The starting design was a nanobody (VHH) of 121 residues, modelled against the Nitrosopumilus output domain-containing protein from Thermococcus; the target chain used here may be only one domain of that protein. Both chains were numbered straight through from their first residue, so the nanobody numbers do not follow an antibody scheme.

Target sequence: MSDPRVGSAMVTATAKEILRRLGRPFEATITAYLNSKYDKGIEIIEEDPRKFYSALKELFGEFAAKIFIYNLVAELHLPVKSTEIEDLLQILEEYIGG
Starting nanobody sequence: QVQLQESGGGLVQAGGSLRLSCAASGRTVSDYSMGWFRQAPGTEREFVAAIIWSDRSPYYADSVKGRFTISIDKAKNTVYLQMNSLKPEDTAVYYCAALGADESEFLIAYWGQGTQVTVSS

Predicted complex (target, then binder):
């Protein structure tokens, strides 16, 4: 097995772990929303982290959505040098692409 | 900070209807995505329905679509679950949940105590 930059799969797994620690209702609710809106599950974050962020905003508000993304980037052990949401989303996009 | 109290559970024959209520206090239901969850003995608590924070659109588990309706009465600060065409498989404790950010700056779920729904054949 190659030493993967399996960044996309790790992003989904980590997002699910964060949601599960918060409690099952968060994962279930966001999954129902994403399924209805995009016919996708949480793995949409691998395709478009900005759609996932937007879903969090609609469900829980912008502040909670920003905190979630910050925690995700931190748990992926990526360099968190900025708390600005655009920088955090860009870090995720680069990780997924790399 | 929000407190939730469910009511309206009971015993009902298959094919019947019940309406559950979830009265909220301390905070307005408008501050949260509001949901209903249920748990039968020996199972995990499962999603039933939610109204999302931003535009109050409803979302349902596949198993209840077309039979259950979630709604909000803002004036009474109350969330409802109208349950029609009930089946024995709907038997569970039903929980109301408020999902959102709190003073700890992260997401938290506030739960009610639950109300028992029993559907007899």
């Amino acid at each position: 097995m190659s030493d993967p930059r399996v960044g996309s799969a790790m992003v989904t797994a980590t997002a699910k772990e964060i949601l599960r620690r918060l409690g099952r209702p968060f994962e279930a609710t966001i999954t129902a929303y994403l399924n209805s809106k995009y016919d996708k599950g949480i793995e949409i974050i691998e395709e478009d982290p900005r759609k996932f962020y937007s879903a969090l905003k609609e469900l829980f508000g912008e502040f909670a959505a920003k905190i979630f993304i910050y925690n995700l980037v931190a748990e992926l052990h990526l360099p968190v040098k900025s708390t600005e949401i655009e920088d955090l989303l860009q870090i995720l996009e680069e990780y997924i692409g790399g | 900070q929000v407190q939730l109290q469910e009511s309206g559970g009971g015993l009902v024959q298959a094919g019947g209807s019940l309406r559950l209520s979830c009265a909220a206090s301390g905070r307005t239901v408008s501050d949260y995505s509001m949901g209903w969850f249920r748990q039968a003995p020996g199972t995990e608590r499962e999603f039933v329905a939610a109204i999302i924070w931003s535009d109050r659109s409803p979302y349902y588990a596949d198993s209840v679509k077309g039979r259950f309706t979630i709604s909000i009465d803002k004036a009474k600060n109350t969330v409802y679950l109208q349950m029609n065409s009930l089946k024995p498989e709907d038997t569970a404790v039903y929980y109301c949940a408020a999902l959102g950010a709190d003073e700890s700056e992260f997401l938290i779920a506030y739960w009610g105590q639950g109300t028992q729904v029993t559907v007899s054949s």

In the model, the nanobody sat on a helical surface of the target that was mostly greasy, with a few polar and charged residues at its edges. CDR3 supplied much of the nonpolar contact. The binder's Leu99 lay against the target's Pro25, Phe26, Thr29 and Phe60, while its Phe106 and Leu107 covered Leu22, Phe26, Phe60, Ala64, Ile67 and Phe68 between them. CDR2 reached the target's Tyr33, Ser36, Glu58 and Leu59 through Ile52, Ser54 and Tyr59. In CDR1, the side chain of Ser33 hydrogen-bonded to the backbone of the target's Leu59. The framework helped too: Phe37 and Trp111 rested on Pro25, Phe47 on Ala32, and Glu44 formed a salt bridge with the target's Arg24.

Whether a mutant is described below as higher or lower reflects computed interface scores, not affinities measured at the bench, and the structures are computed models as well.

The first mutant was S33T. Ser33, in CDR1, used its side chain to hydrogen-bond to the backbone of the target's Leu59, and threonine kept the hydroxyl while adding a methyl group. Predicted affinity was higher, and S33T became the running best. The hydrogen bond to Leu59 was still there. Elsewhere, Trp53 no longer touched Gly61, and Ser54 lost its hydrogen bonds to the backbone of Glu58, so the listed contacts do not account for the gain. The extra nonpolar bulk may have helped.

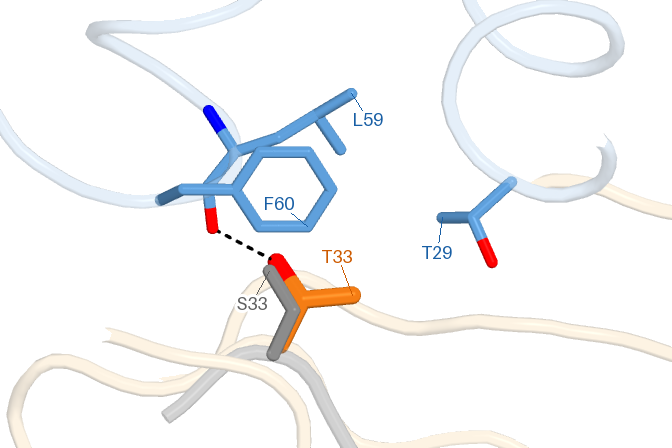
S33T in CDR1, with the old side chain in gray, the new one in orange and the target's Thr29, Leu59 and Phe60 in blue. In every panel, a dashed line is a polar contact in that particular model; only those that persist from model to model count as bonds in the text.

E105G came next, on top of S33T. Glu105, in CDR3, had no lasting contact with the target, and glycine removed its charged side chain altogether. Predicted affinity was about the same, so the running best did not change. In the model, the backbone of Gly105 hydrogen-bonded to the target's Asn71, and the binder's Phe47 picked up contact with Thr29. Neither shifted the prediction noticeably.

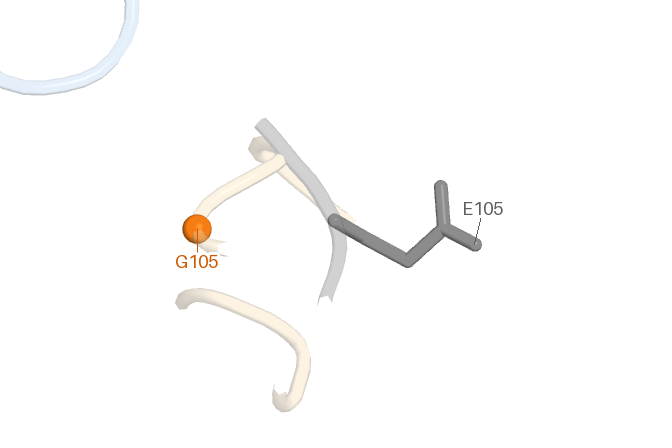
E105G in CDR3, with the old binder laid onto the new pose; no target residue is close enough to be drawn.

In L99Q, the mutation fell on the CDR3 leucine that lay against the target's Pro25, Phe26, Thr29 and Phe60. Glutamine is of similar size but polar. Predicted affinity was far lower, and the mutation was dropped. The model no longer settled on a trustworthy placement, so no new contacts can be read from it. A likely reason is that a polar side chain was a poor match for a mostly nonpolar pocket.

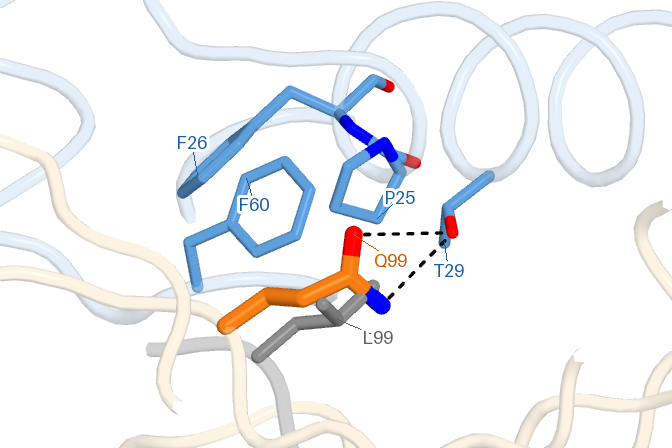
L99Q in CDR3, with the target's Pro25, Phe26, Thr29 and Phe60.

V29L enlarged a CDR1 side chain that had no lasting contact with the target. Predicted affinity was unchanged, and the running best stayed as it was. Leu29 found no steady partner on the target either, which fits a position outside the working interface.

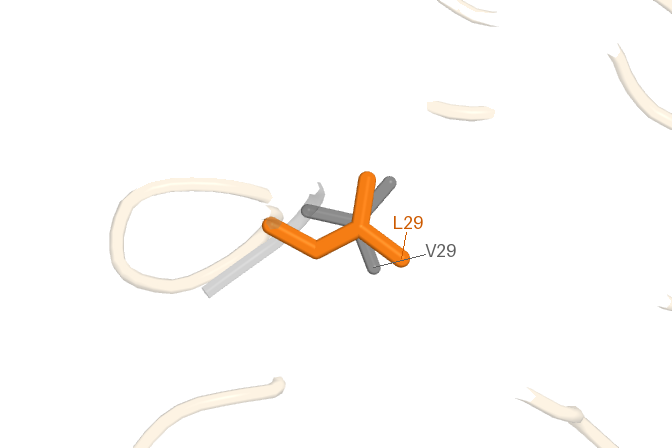
V29L in CDR1; no target residue is close enough to be drawn.

The next mutant carried two mutations, Y59A + A101S. Tyr59, in CDR2, lay against the target's Ala32, Tyr33 and Ser36, and alanine cut it back to a small side chain. Ala101, in CDR3, sat only at the fringe of Phe60 and Ala64, and serine gave it a hydroxyl. Predicted affinity was higher, and both mutations were carried forward with S33T. Ala59 kept its contact with Ala32, while the side chain of Ser101 hydrogen-bonded to the backbone of Phe60. Phe47 gained contact with Thr29, and Leu99 lost its contact with Pro25. The new hydrogen bond may have contributed, but the two mutations were never tested apart, so the gain cannot be assigned to either.

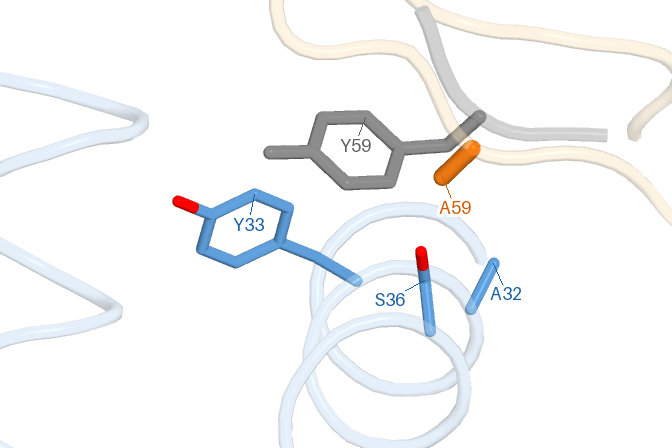
Y59A in CDR2, with the target's Ala32, Tyr33 and Ser36.

L99I + D102N followed, both in CDR3. Leu99 now lay against Phe26, Thr29 and Phe60, and Asp102 only grazed Phe63. The first mutation changed the shape of a greasy side chain; the second removed a negative charge. Predicted affinity was lower, and neither mutation was kept. Ile99 still touched Phe26 and Phe60 but had lost Thr29, while Asn102 grazed Phe63 much as Asp102 had. The poorer fit of the branched side chain may have been to blame, though this mutant alone could not separate the two mutations.

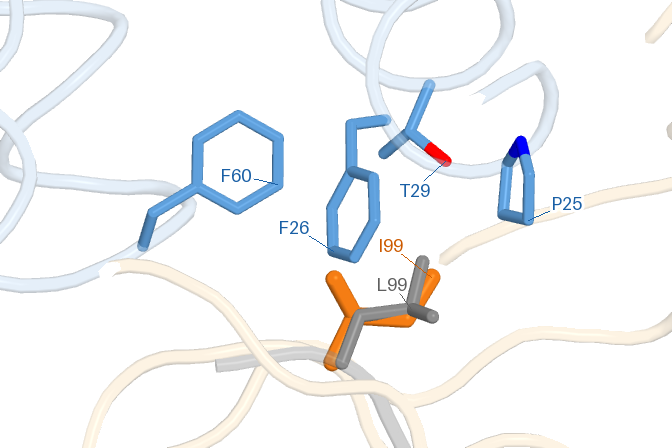
L99I in CDR3, with the target's Pro25, Phe26, Thr29 and Phe60.

D102Y put a large aromatic ring where Asp102 had only grazed the target's Phe63. Predicted affinity did not move appreciably, and the running best stood. Tyr102 made no lasting contact with the target, so the added ring had apparently found nothing to rest on.

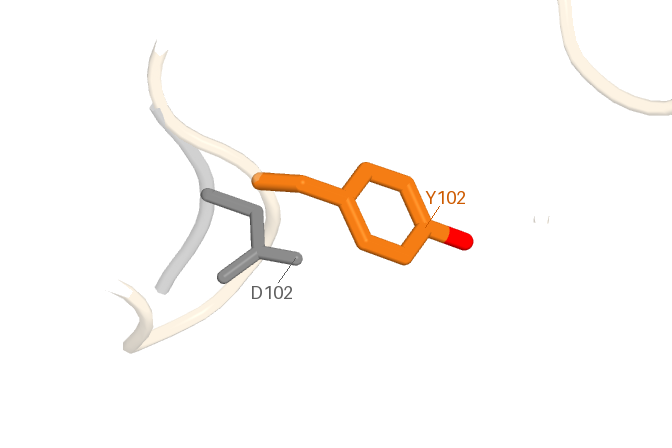
D102Y in CDR3; no target residue is close enough to be drawn.

I108F changed a CDR3 residue that brushed against the target's Phe26, swapping an aliphatic side chain for an aromatic one. Predicted affinity was much the same, and the mutation was not adopted. Phe108 still only brushed Phe26. Glu103 gained contact with Phe63 while Ala109 lost Phe26, small changes that may simply have offset each other.

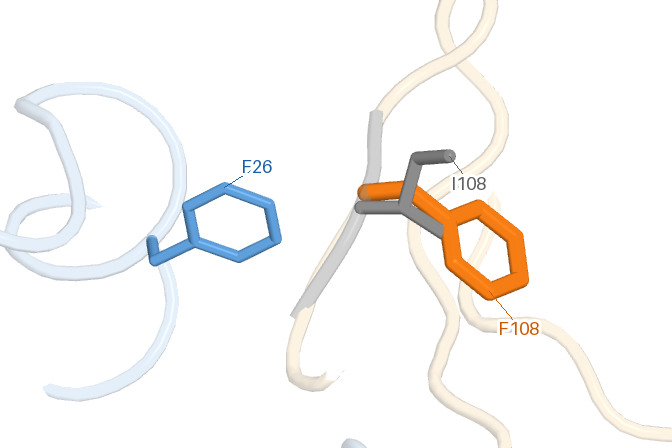
I108F in CDR3, with the target's Phe26.

L99I was then made on its own, with Asp102 left in place. Leu99 again started from contacts with Phe26, Thr29 and Phe60. Predicted affinity was lower, and leucine stayed. Ile99 kept Phe26 and Phe60 but lost Thr29, just as it had in the double mutant. Isoleucine was therefore enough by itself to lower the prediction, probably because its shape filled this spot less well.

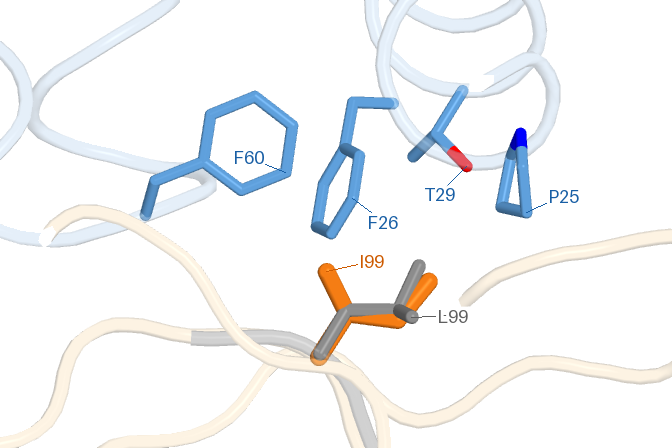
L99I as a single mutation, with the target's Pro25, Phe26, Thr29 and Phe60.

E105G returned, this time on a running best that also held Y59A + A101S. Here Glu105 skimmed the target's Phe63. Predicted affinity was higher, and E105G joined the running best. Gly105 lay loosely near Phe63, Ala64 and Ile67, while the neighboring Phe106 lost its contacts with Leu22, Ala64 and Ile67. Taking a charge away from a nonpolar patch may have outweighed that loss. The same mutation had made no difference in the earlier background, so its benefit seemed to depend on context.

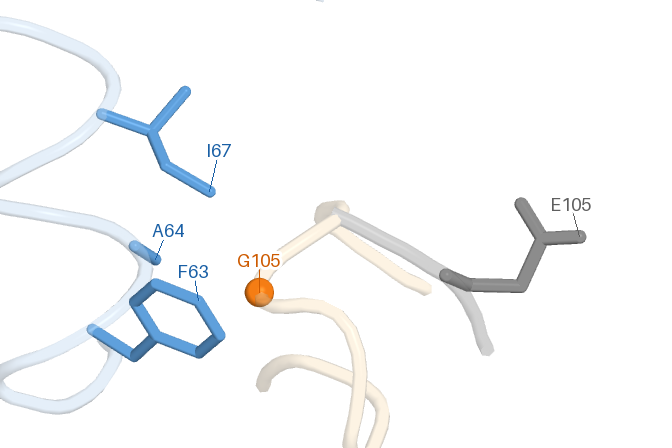
E105G in the later background, with the old binder laid onto the new pose and the target's Phe63, Ala64 and Ile67.

P58A replaced a CDR2 proline that sat at the margin of the target's Ser36. Predicted affinity was about the same, and proline was retained. The backbone of Ala58 now hydrogen-bonded to Ser36, but this extra bond brought no visible benefit.

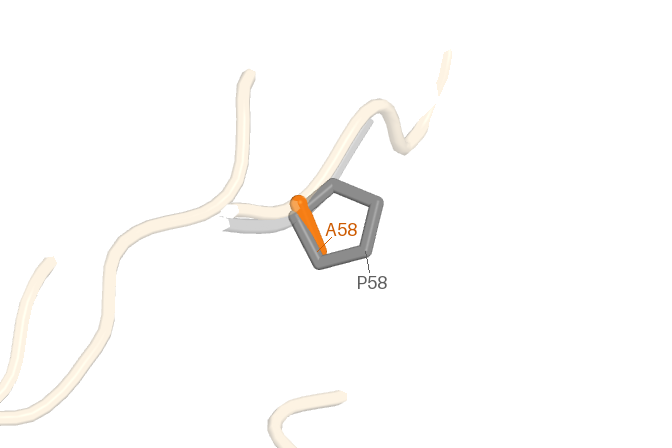
P58A in CDR2; no target residue is close enough to be drawn.

I108Y tried another aromatic residue beside Phe26, which Ile108 had only brushed. Predicted affinity again held level, and isoleucine stayed. Tyr108 touched Phe26 as lightly as its predecessor, suggesting that side-chain size mattered little here.

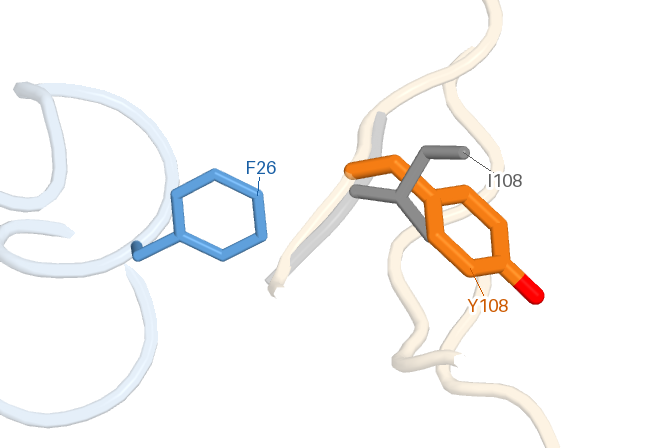
I108Y in CDR3, with the target's Phe26.

V29L + I108Y combined the CDR1 position that had no lasting contact with the CDR3 position that brushed Phe26. Predicted affinity was essentially unchanged, and neither mutation was taken up. Leu29 remained without a steady partner, and Tyr108 still met Phe26 only in passing.

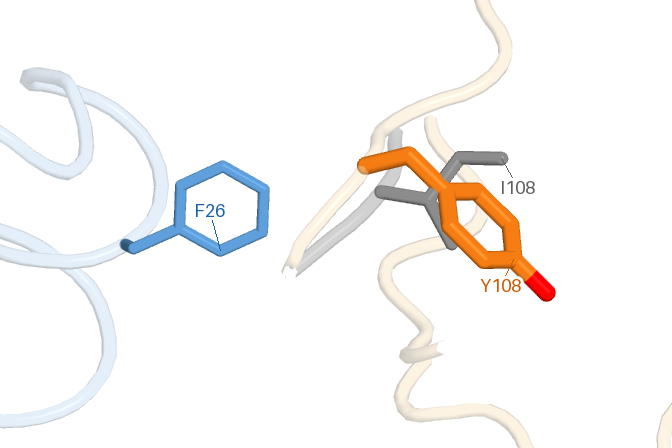
I108Y from the double mutant with V29L, with the target's Phe26.

V29L + P58A paired the same CDR1 mutation with the loss of the proline near Ser36. Predicted affinity stayed level, and the running best was left alone. The backbone hydrogen bond from Ala58 to Ser36 reappeared, while Leu29 made no lasting contact. The pair did no more than its members had done separately.

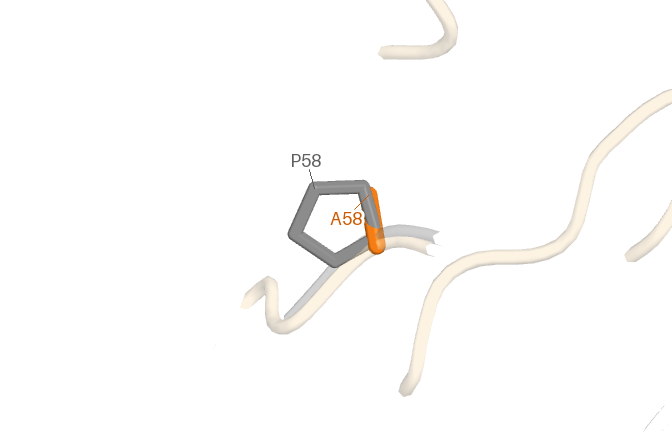
P58A from the double mutant with V29L; no target residue is close enough to be drawn.

A50E placed a long, negatively charged side chain in CDR2, where Ala50 had sat lightly against the target's Thr29. Predicted affinity was far lower, and alanine was kept. The nanobody took up a different pose, with Glu50 only skimming Leu59. The likely reason is that the small site could not readily take a bulky charge.

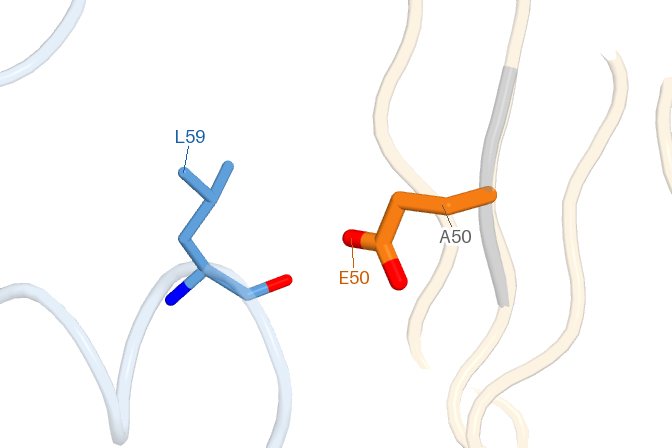
A50E in CDR2, with the old binder laid onto the new pose and the target's Leu59.

V29L was also tested alone on the current running best, where Val29 still had no lasting contact. Predicted affinity was no different, and valine remained. Leu29 was equally detached from the target, in keeping with every earlier mutant that carried it.

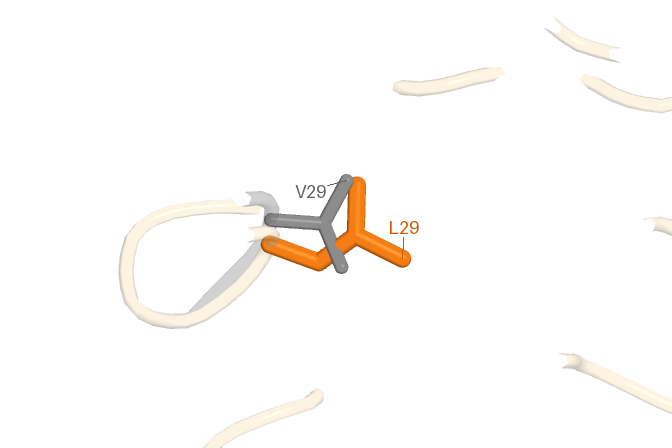
V29L in the later background; no target residue is close enough to be drawn.

P58S exchanged the proline at the margin of Ser36 for a small polar residue. Predicted affinity was about the same, and proline stayed. The backbone of Ser58 hydrogen-bonded to Ser36, as that of Ala58 had, and the binder's Ser57 gained contact with Tyr33. Once more, added contacts at this edge did not alter the prediction.

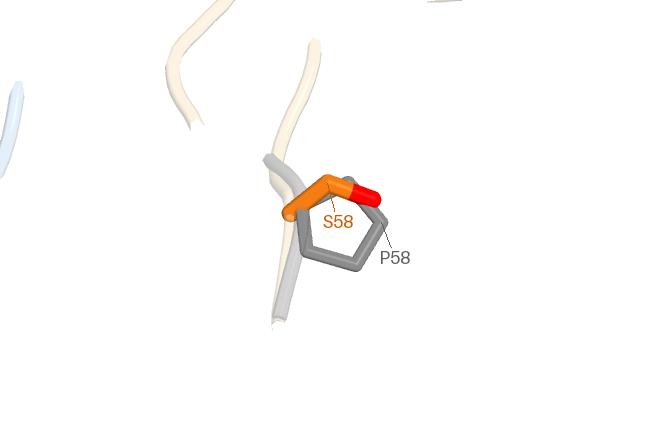
P58S in CDR2; no target residue is close enough to be drawn.

T33D returned to the CDR1 position already changed by S33T. Thr33 hydrogen-bonded through its side chain to the backbone of Leu59 and also lay against that leucine; aspartate brought a negative charge. Predicted affinity was far lower, and threonine was retained. Asp33 still touched Leu59 but lost the hydrogen bond. Ser54 gained contacts with Glu58, while Ile52 lost Glu58, Ala59 lost Tyr33 and Lys65 lost its hydrogen bond to Asn35. A charge against a leucine, without the old hydrogen bond, probably cost more than the new contacts returned.

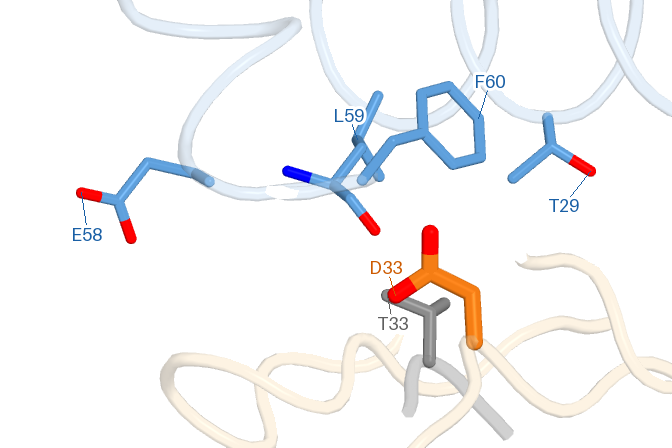
T33D in CDR1, with the target's Thr29, Glu58, Leu59 and Phe60.

The overall best was therefore the starting nanobody with S33T + Y59A + A101S + E105G, and its predicted affinity was far higher than that of the starting design.

Final nanobody sequence: QVQLQESGGGLVQAGGSLRLSCAASGRTVSDYTMGWFRQAPGTEREFVAAIIWSDRSPAYADSVKGRFTISIDKAKNTVYLQMNSLKPEDTAVYYCAALGSDESGFLIAYWGQGTQVTVSS

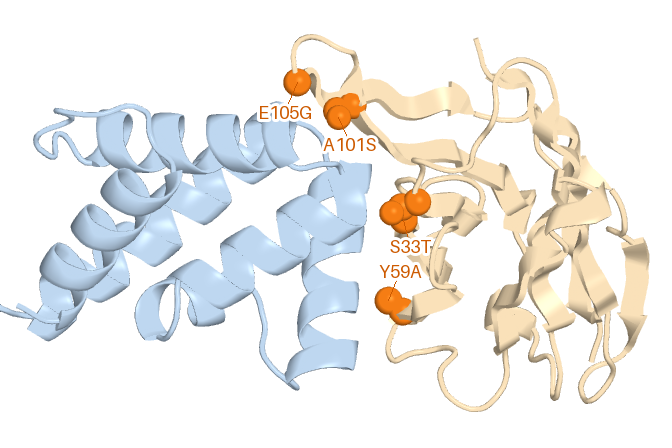
The whole final complex, with the target in pale blue, the binder in pale orange and the side chains that differ from the start as orange spheres.

Taken together, the predictions favored a binder that covered this target's greasy helical surface with well-fitted nonpolar side chains. Position 99 called for leucine: it lay against Phe26, Thr29 and Phe60, isoleucine lowered the prediction, and glutamine lowered it far more. In the final model, Leu107 covered Leu22, Phe26 and Phe60, while Phe37, Phe47 and Trp111 added framework contacts around Pro25, Ala28, Thr29 and Ala32. None of these four was varied, so keeping them is a cautious choice, not a tested rule. The same holds for Glu44, which paired with Arg24.

Position 33 favored a small side chain with a hydroxyl that could reach the backbone of Leu59, with threonine ahead of serine and aspartate to be avoided. Position 50 favored small alanine over glutamate. Alanine at 59 and serine at 101 did well together, but their separate shares remain unknown. Glycine at 105 helped only in the later background. Positions 29, 58 and 108 tolerated the changes tried without a clear gain, as did 102 when it became tyrosine, so they offered little leverage. Above all, the predictions warned against putting polar or charged side chains into the nonpolar core of the interface, and they showed that extra contacts at its edge need not raise predicted affinity.